# Fitting a helical minibinder to a PepSY-like domain

The surface this binder covers combines strands, loops and helices, and is rich in lysine and arginine. It belongs to a putative beta-lactamase-inhibitor-like PepSY-like domain-containing protein from Bacteroidales. The binder has 64 residues, forming two helices joined by a loop.

Target sequence: MKNFMKIRNLFFNTLVCAALTACTGDSTSGLPSGAKSFLNKHFSDVEISNVESDDDSDVEVTLENSIRIRFDRRGTWEEINTKKNGMSESLKKLLPNQINNYVSKNYPGRVIRKVERKKYGYEVTLNKPDPVVLKFTKGGAHIPEDEFAQ

Starting binder: QQQQQQRSERIRELIQRIQQYDEQYDQYIDRVQAEGLDPDNEKVRRLGRGHDRAYLELLAALAQ

Structure prediction before any mutation:
């Protein structure tokens, strides 16, 4: 009985993936080439759910797995919201190794829920149990919490 | 009085240097993404280190 449910779900997932693959060619036609390249490199196995532009020509892409990427007008990533998915190995290469090492050493078992490019470098938000916001320089050095500047 | 003016001039120079590294870093990241280059490369790391060095020097100058 349980094996039948597993087999049926596998077949259903295979059909859905094939149909979505056939439709992906047109979903990126309105994106800057840099955004298309980014999505193809990091998310080639995930279909696009929505594409929105705002007044400043920033483009926000929502994927079928709820991951959201904001690109600037040049098509360069500004923000990646991975939700529960965490950073893939290819996404981790976007960040200085010092950032990935800092998180694994100081917050073991946590995943990066969001990363945003900032003028000083990067802002990283961790998932559970409580959101932790960390700031890093462009070279990957940890910047102490803002409360020390107060 | 001369020391305070020299400190202010150094701070201004460091801010300009940070801005130059910011521009070069951001321009190169744009190029990496547009051309599909590996973002884990020595030029990205070098520009990041240059930015961080200037940033740390600025923090030290502000603390004097």
């Amino acid at each position: 009985m349980k094996n039948f449910m597993k087999i049926r779900n596998l077949f259903f997932n295979t059909l859905v993936c094939a149909a979505l693959t056939a439709c992906t060619g047109d979903s990126t036609s309105g994106l800057p080439s840099g955004a298309k390249s980014f999505l193809n490199k990091h998310f080639s196995d995930v279909e696009i759910s929505n594409v929105e532009s705002d007044d400043d020509s920033d483009v926000e892409v929502t994927l079928e797995n709820s991951i959201r990427i904001r690109f600037d007008r040049r098509g360069t990533w500004e923000e990646i919201n991975t939700k529960k998915n965490g950073m893939s190995e290819s996404l981790k290469k976007l960040l200085p190794n010092q950032i990935n090492n800092y998180v694994s050493k100081n917050y073991p078992g946590r995943v990066i829920r969001k990363v945003e490019r900032k003028k000083y470098g990067y802002e990283v938000t961790l998932n559970k149990p409580d959101p932790v916001v960390l700031k890093f320089t462009k070279g990957g050095a940890h910047i102490p919490e803002d409360e020390f500047a107060q | 009085q001369q020391q305070q003016q020299q400190r202010s001039e150094r701070i201004r120079e460091l801010i300009q240097r940070i801005q130059q590294y910011d521009e070069q870093y951001d321009q190169y990241i744009d190029r990496v993404q547009a051309e599909g280059l590996d973002p884990d490369n020595e030029k990205v790391r070098r520009l990041g280190r240059g930015h961080d060095r200037a940033y740390l020097e600025l923090l030290a100058a502000l603390a004097q």

Every structure and binding effect described here is predicted by computation, not measured. Each trial makes substitutions in the baseline, the best design so far, and is compared with it.

## The two helices and their connecting loop

Problem: Trial 1 combines D26E and I29L in helix 1 with H51Y in helix 2. What happens to computed binding?

Solution: It goes down, and the variant cannot be placed reliably. In the baseline, the binder's Asp26 forms salt bridges with target Arg117 and Lys138, its Ile29 grazes Thr76 and Arg117, and its His51 rests against Lys138. A longer acid or a larger ring might disturb this arrangement, but their effects cannot be separated.

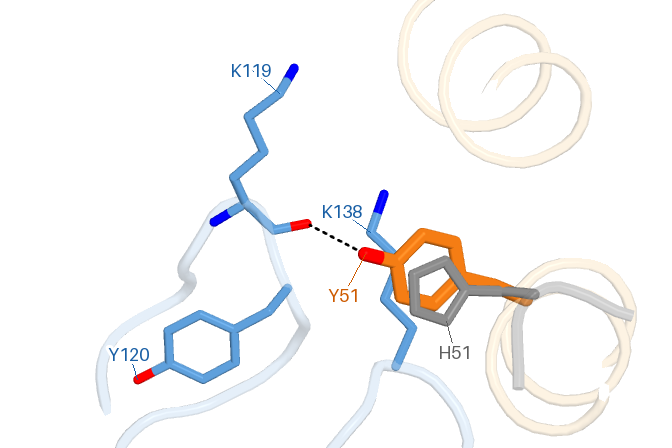
H51Y near target Lys119, Tyr120 and Lys138, with the old side chain gray, the new one orange and target residues blue. Dashes in these pictures mark polar contacts in a single prediction; some don't hold up in repeat predictions, and the text doesn't count them.

Problem: Trial 2 changes the same helix 2 position alone, with H51E. How does it fare?

Solution: It is predicted to be deleterious, with no dependable pose. An acid might seem a natural partner for target Lys138, but the result suggests that histidine's packing against that lysine is worth more than the added charge.

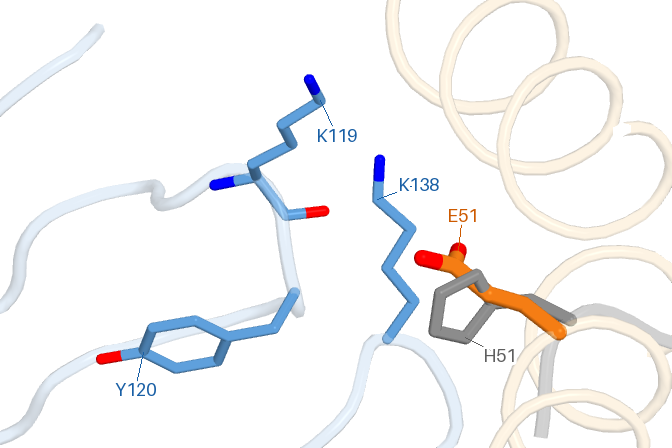
H51E, overlaid on the earlier pose, near target Lys119, Tyr120 and Lys138.

Problem: What does Q33H, late in helix 1, do in trial 3?

Solution: It brings a predicted loss and leaves the binder's placement uncertain. Binder Gln33 hydrogen-bonds to the target backbone at Gly34, Gly75 and Trp77 while nestling against Phe38 and Thr76. A ring probably cannot match the reach and geometry of its flexible amide.

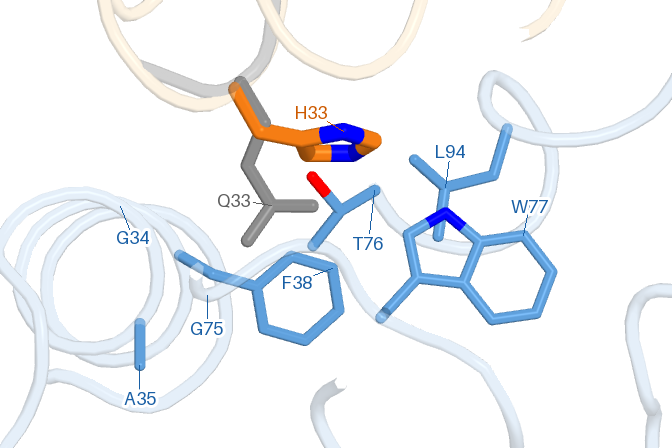
Q33H, overlaid on the earlier pose, among target Gly34, Phe38, Gly75, Thr76 and Trp77.

Problem: Trial 4 makes D40P in the loop, plus R49K and Y55F in helix 2. What follows?

Solution: Computed binding goes down, and no trustworthy complex emerges. Beforehand, binder Asp40 leans on target Lys93, Arg49 brushes target Gly139, and Tyr55 lies against target Thr137. Proline may constrain the loop awkwardly, though either other substitution could contribute.

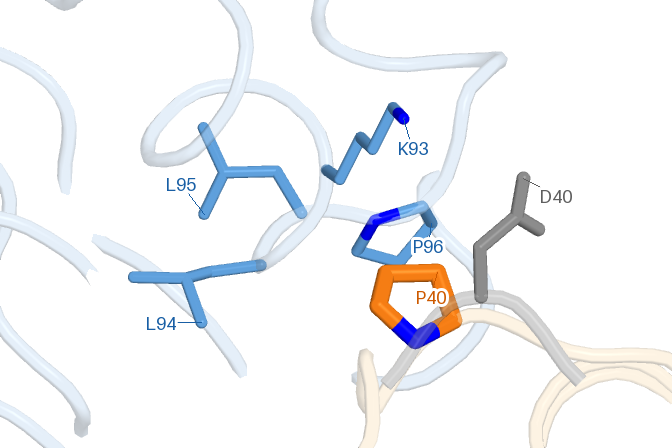
D40P beside target Lys93, Leu94, Leu95 and Pro96.

Problem: Trial 5 pairs Q33Y with H51Q, one in each helix. What is the effect?

Solution: The pair gives a predicted loss, again without a settled pose. It removes both the amide that bonds to the target backbone and the ring that rests on target Lys138. This agrees with trials 2 and 3, without showing which removal matters more.

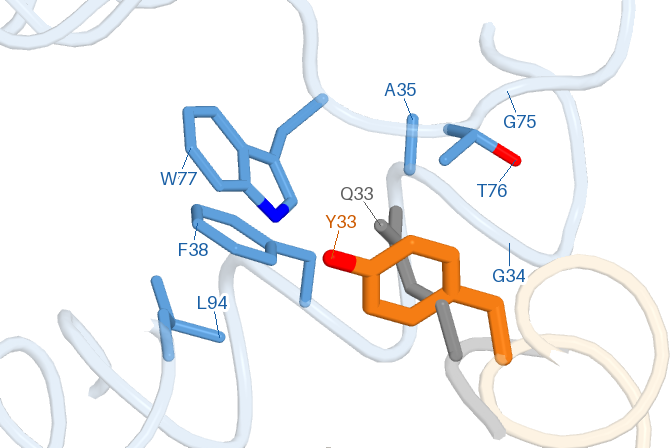
Q33Y, overlaid on the earlier pose, among target Gly34, Phe38, Gly75, Thr76 and Trp77.

## Along helix 2

Problem: Trial 6 lengthens a side chain at the start of helix 2 with N41Q. How does the design respond?

Solution: It shows a large predicted gain and becomes the baseline. Binder Asn41 has no lasting contact, whereas Gln41 hydrogen-bonds to the backbone of target Leu95 and Asn97 and packs against Pro96 and Asn97. The extra methylene apparently brings the amide within reach.

Nearby, binder Asp38 gains a salt bridge to target Lys41 and packing on target Lys93, which binder Pro39 gives up. Binder Val44 settles onto target Pro96.

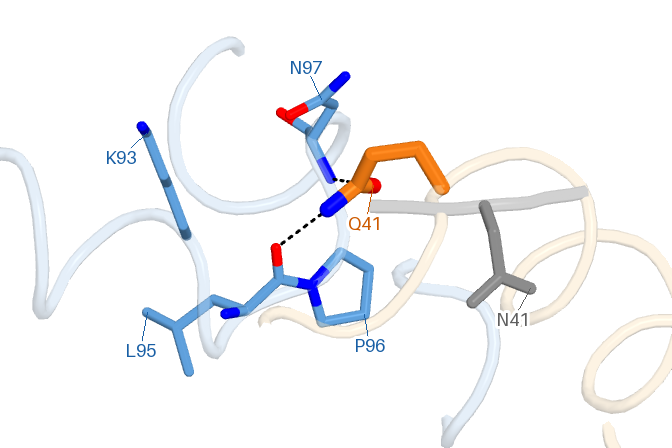
N41Q near target Leu95, Pro96 and Asn97, with the old binder overlaid on the new pose.

Problem: About one turn further along, what does V44M do in trial 7?

Solution: It is predicted to be neutral, so valine stays. Both side chains cover target Pro96. Binder Pro39 regains target Lys93, but binder His51 leaves target Tyr120, and binder Tyr25 and Asp52 lose hydrogen bonds to the target's Lys138 backbone. These shifts may offset any benefit from the longer side chain.

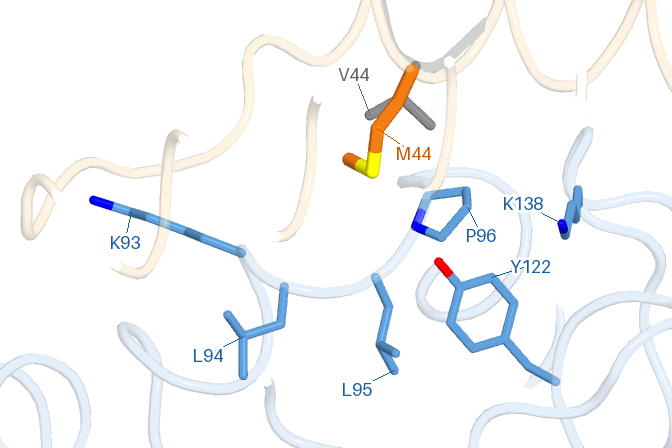
V44M with target Lys93, Pro96, Tyr122 and Lys138.

Problem: Trial 8 puts a charge later in helix 2 with Y55R. Which way does computed binding move?

Solution: It goes down. Binder Tyr55 now packs against target Tyr120 and Ile143, while arginine only skims Thr137 and Ile143. Binder His51 also loses its packing, and binder Asp52 its bond to the target's Lys138 backbone. A long, charged side chain seems ill suited to this partly hydrophobic patch.

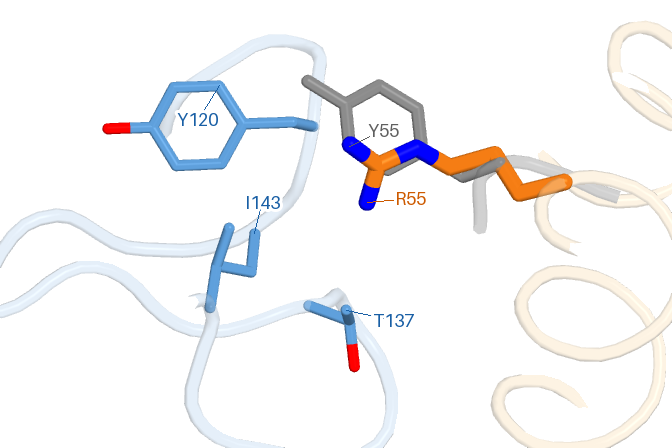
Y55R near target Tyr120, Thr137 and Ile143.

## Around the target's arginines and lysines

Problem: Trial 9 combines D30H in helix 1 with Y55V in helix 2. What is the result?

Solution: The combination is predicted to be beneficial, and both substitutions enter the baseline. Binder Asp30 forms a salt bridge with target Arg74 but sits close to the like-charged target Asp72. Histidine gives up that bridge while keeping the packing on Arg74 and the hydrogen bond to Thr76. Binder Val55 makes no steady contact here. Relief of repulsion is a plausible explanation, although neither substitution is tested alone.

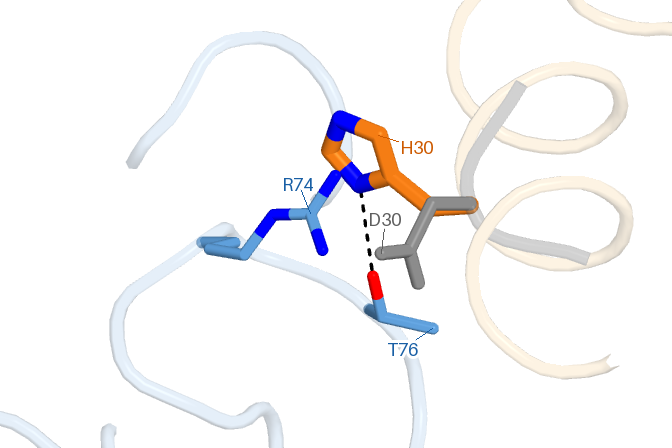
D30H beside target Arg74 and Thr76.

Problem: How do D26Y and H30R, both in helix 1, fare in trial 10?

Solution: They produce a large predicted loss, with no reliable pose. Tyrosine cannot form the salt bridges that binder Asp26 makes with target Arg117 and Lys138. Arginine, meanwhile, puts a positive charge where binder His30 meets target Arg74. Either could be costly.

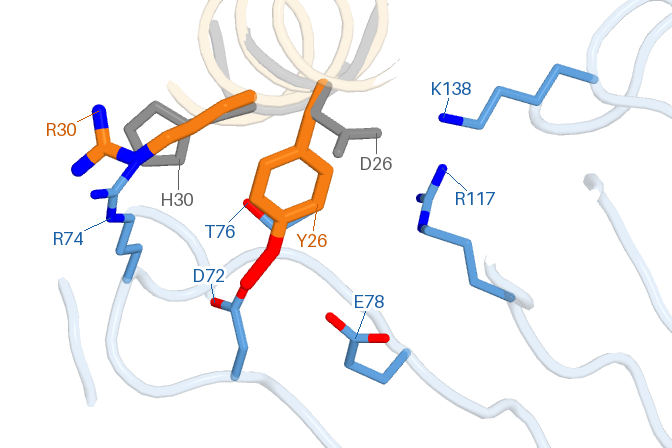
D26Y and H30R with target Asp72, Arg74, Thr76, Arg117 and Lys138.

Problem: Trial 11 joins D26G in helix 1 to G36R and D38P in the loop. What happens?

Solution: Computed binding goes down sharply, and the complex is unresolved. The binder loses the acids that pair with target Arg117, Lys138 and Lys41. It also gains an arginine in place of Gly36, whose backbone hydrogen-bonds to target Lys41. Lost charge pairing and a distorted loop are both possible causes.

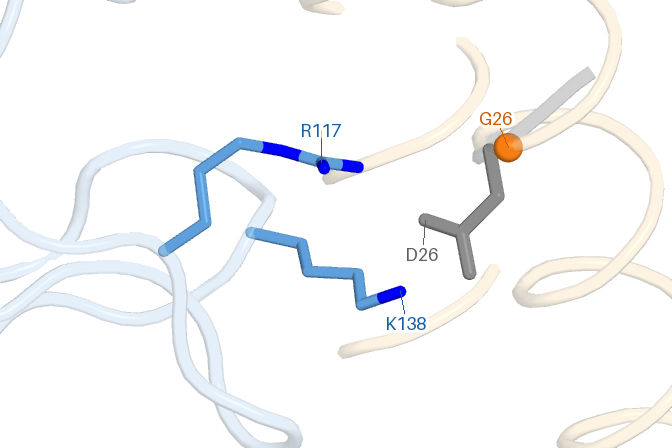
D26G, overlaid on the earlier pose, near target Arg117 and Lys138.

Problem: What comes of D26E in helix 1 together with D52I in helix 2 in trial 12?

Solution: The pair is predicted to be strongly deleterious, leaving no credible placement. Binder Asp52 hydrogen-bonds to target Thr137 and the Gly139 backbone, which an isoleucine side chain cannot do. Glutamate at binder position 26 keeps the charge but alters its reach. It appears in trial 1 too, though never alone, so its role remains uncertain.

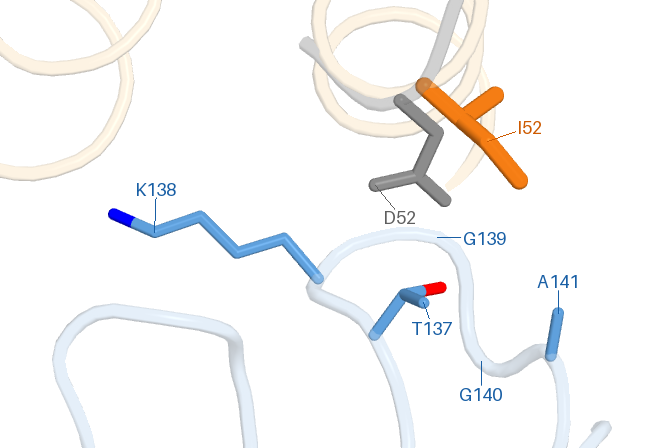
D52I, overlaid on the earlier pose, beside target Thr137, Lys138 and Gly139.

Problem: Trial 13 makes Q33R in helix 1, with L37V and D38E in the loop. How does this compare?

Solution: The outcome is a large predicted loss, with the pose in doubt. Binder Leu37 only grazes target Lys41, and glutamate retains the charge that binder Asp38 offers that lysine. Losing the binder's Gln33 backbone-bonding amide is therefore the likeliest cause, consistent with trial 3, though it is not isolated here.

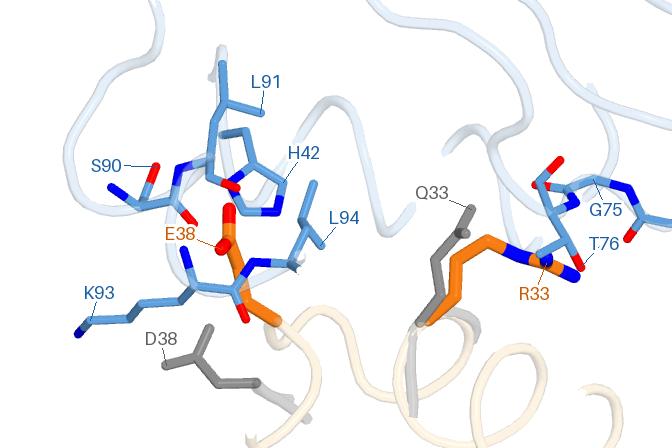
Q33R and D38E, overlaid on the earlier pose, with target Arg74, Gly75, Thr76 and Lys93.

## The rim and the neighborhood of Lys138

Problem: What does L59R, near the end of helix 2, do in trial 14?

Solution: Computed binding is essentially unchanged, and the baseline stands. Binder Leu59 has no regular partner, while arginine forms a salt bridge with target Glu147. Such peripheral pairs often add little, perhaps because water competes for both charges.

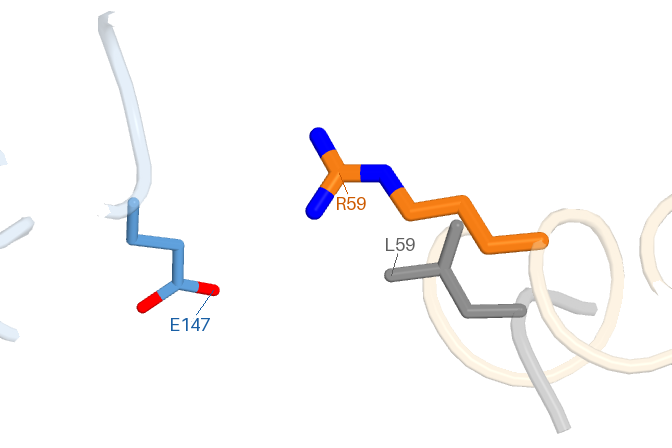
L59R and target Glu147.

Problem: Trial 15 makes the loop more polar with L37Q. Does it matter?

Solution: The substitution is predicted to be neutral and is not kept. Leucine and glutamine both make only glancing contact with target Lys41, so this side chain seems to contribute little.

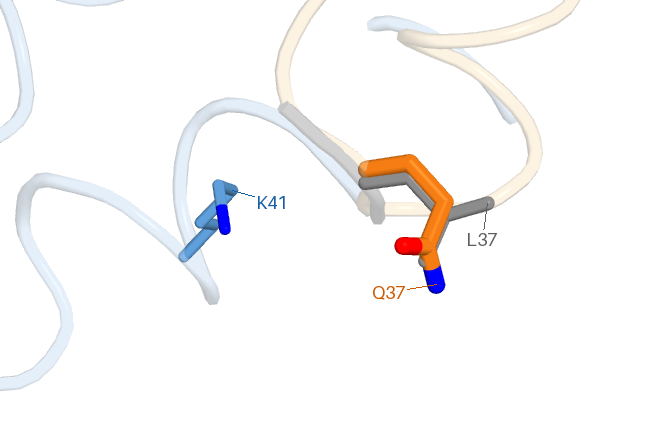
L37Q near target Lys41.

Problem: Trial 16 combines D22G and Q27D in helix 1 with G48A in helix 2. What is the net effect?

Solution: Computed binding goes up, and all three join the baseline. Binder position 22 gives up its salt bridge to target Lys138. Binder Asp27 forms one with target Arg74, where glutamine had no stable contact. Binder Ala48 packs against target Lys138, whereas glycine merely brushed Gly139. The new contacts may outweigh the lost one, but no single substitution can be credited.

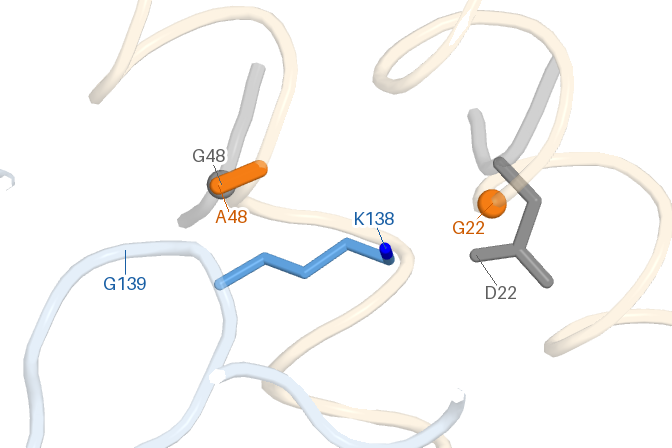
D22G and G48A near target Lys138 and Gly139.

Problem: How do D52E and L59A, both in helix 2, fare in trial 17?

Solution: They bring a predicted loss. Binder Glu52 packs against target Thr137 and Ala141 but lacks aspartate's hydrogen bonds to Thr137 and the Lys138 and Gly139 backbone. Binder Val55 also loses the contact with target Tyr120 that it has in this baseline. Position 59 barely reaches the target with either residue, so the longer acid is the more probable cause.

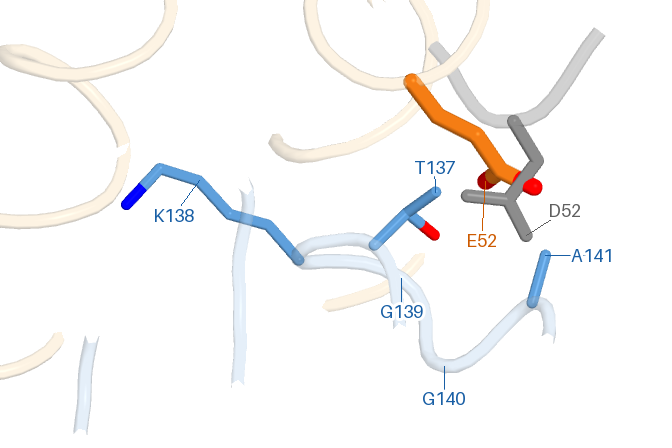
D52E beside target Thr137, Lys138, Gly139 and Ala141.

## What this target wants from a binder

The best design comes from trial 16 and carries D22G, Q27D, D30H, N41Q, G48A and Y55V. Its interface is confidently modelled, and its predicted binding is far better than the starting design's.

Final binder: QQQQQQRSERIRELIQRIQQYGEQYDDYIHRVQAEGLDPDQEKVRRLARGHDRAVLELLAALAQ

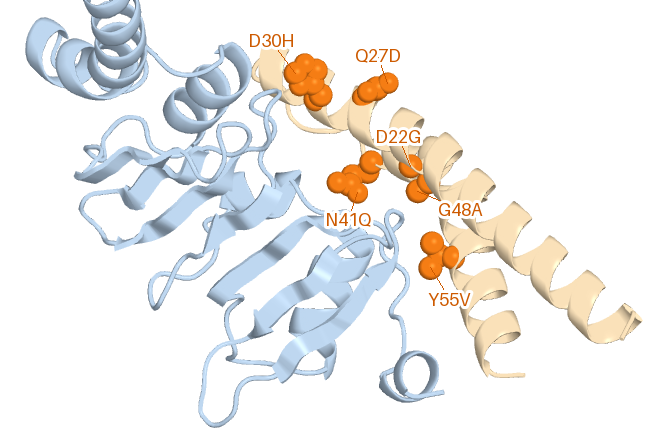
The final complex, with the target pale blue, the binder pale orange and side chains that differ from the start as orange spheres.

The predictions favor polar side chains of the right length to meet the target's backbone. The clearest cases are binder Gln33, against target Gly34, Gly75 and Trp77, and binder Gln41, against target Leu95 and Asn97. Binder Asp52 appears to play a similar role from target Thr137 to Gly139.

They also favor binder acids facing the target's positive charges: Asp26 toward Arg117 and Lys138, Asp27 toward Arg74, and Asp38 toward Lys41. Binder His30 offers a hydrogen bond without crowding target Asp72 with negative charge. These preferences rest on combined substitutions and are less certain.

Packing completes the modelled interface, with binder Tyr25, Ala48 and His51 around target Lys138, Val44 on target Pro96, and Val55 on target Tyr120.

The predictions argue against replacing binder Gln33 or His51, putting arginine at position 55 and, more tentatively, altering Asp26 or Asp52. Binder positions 37 and 59 look tolerant, but the substitutions tried alone there offer no computed benefit.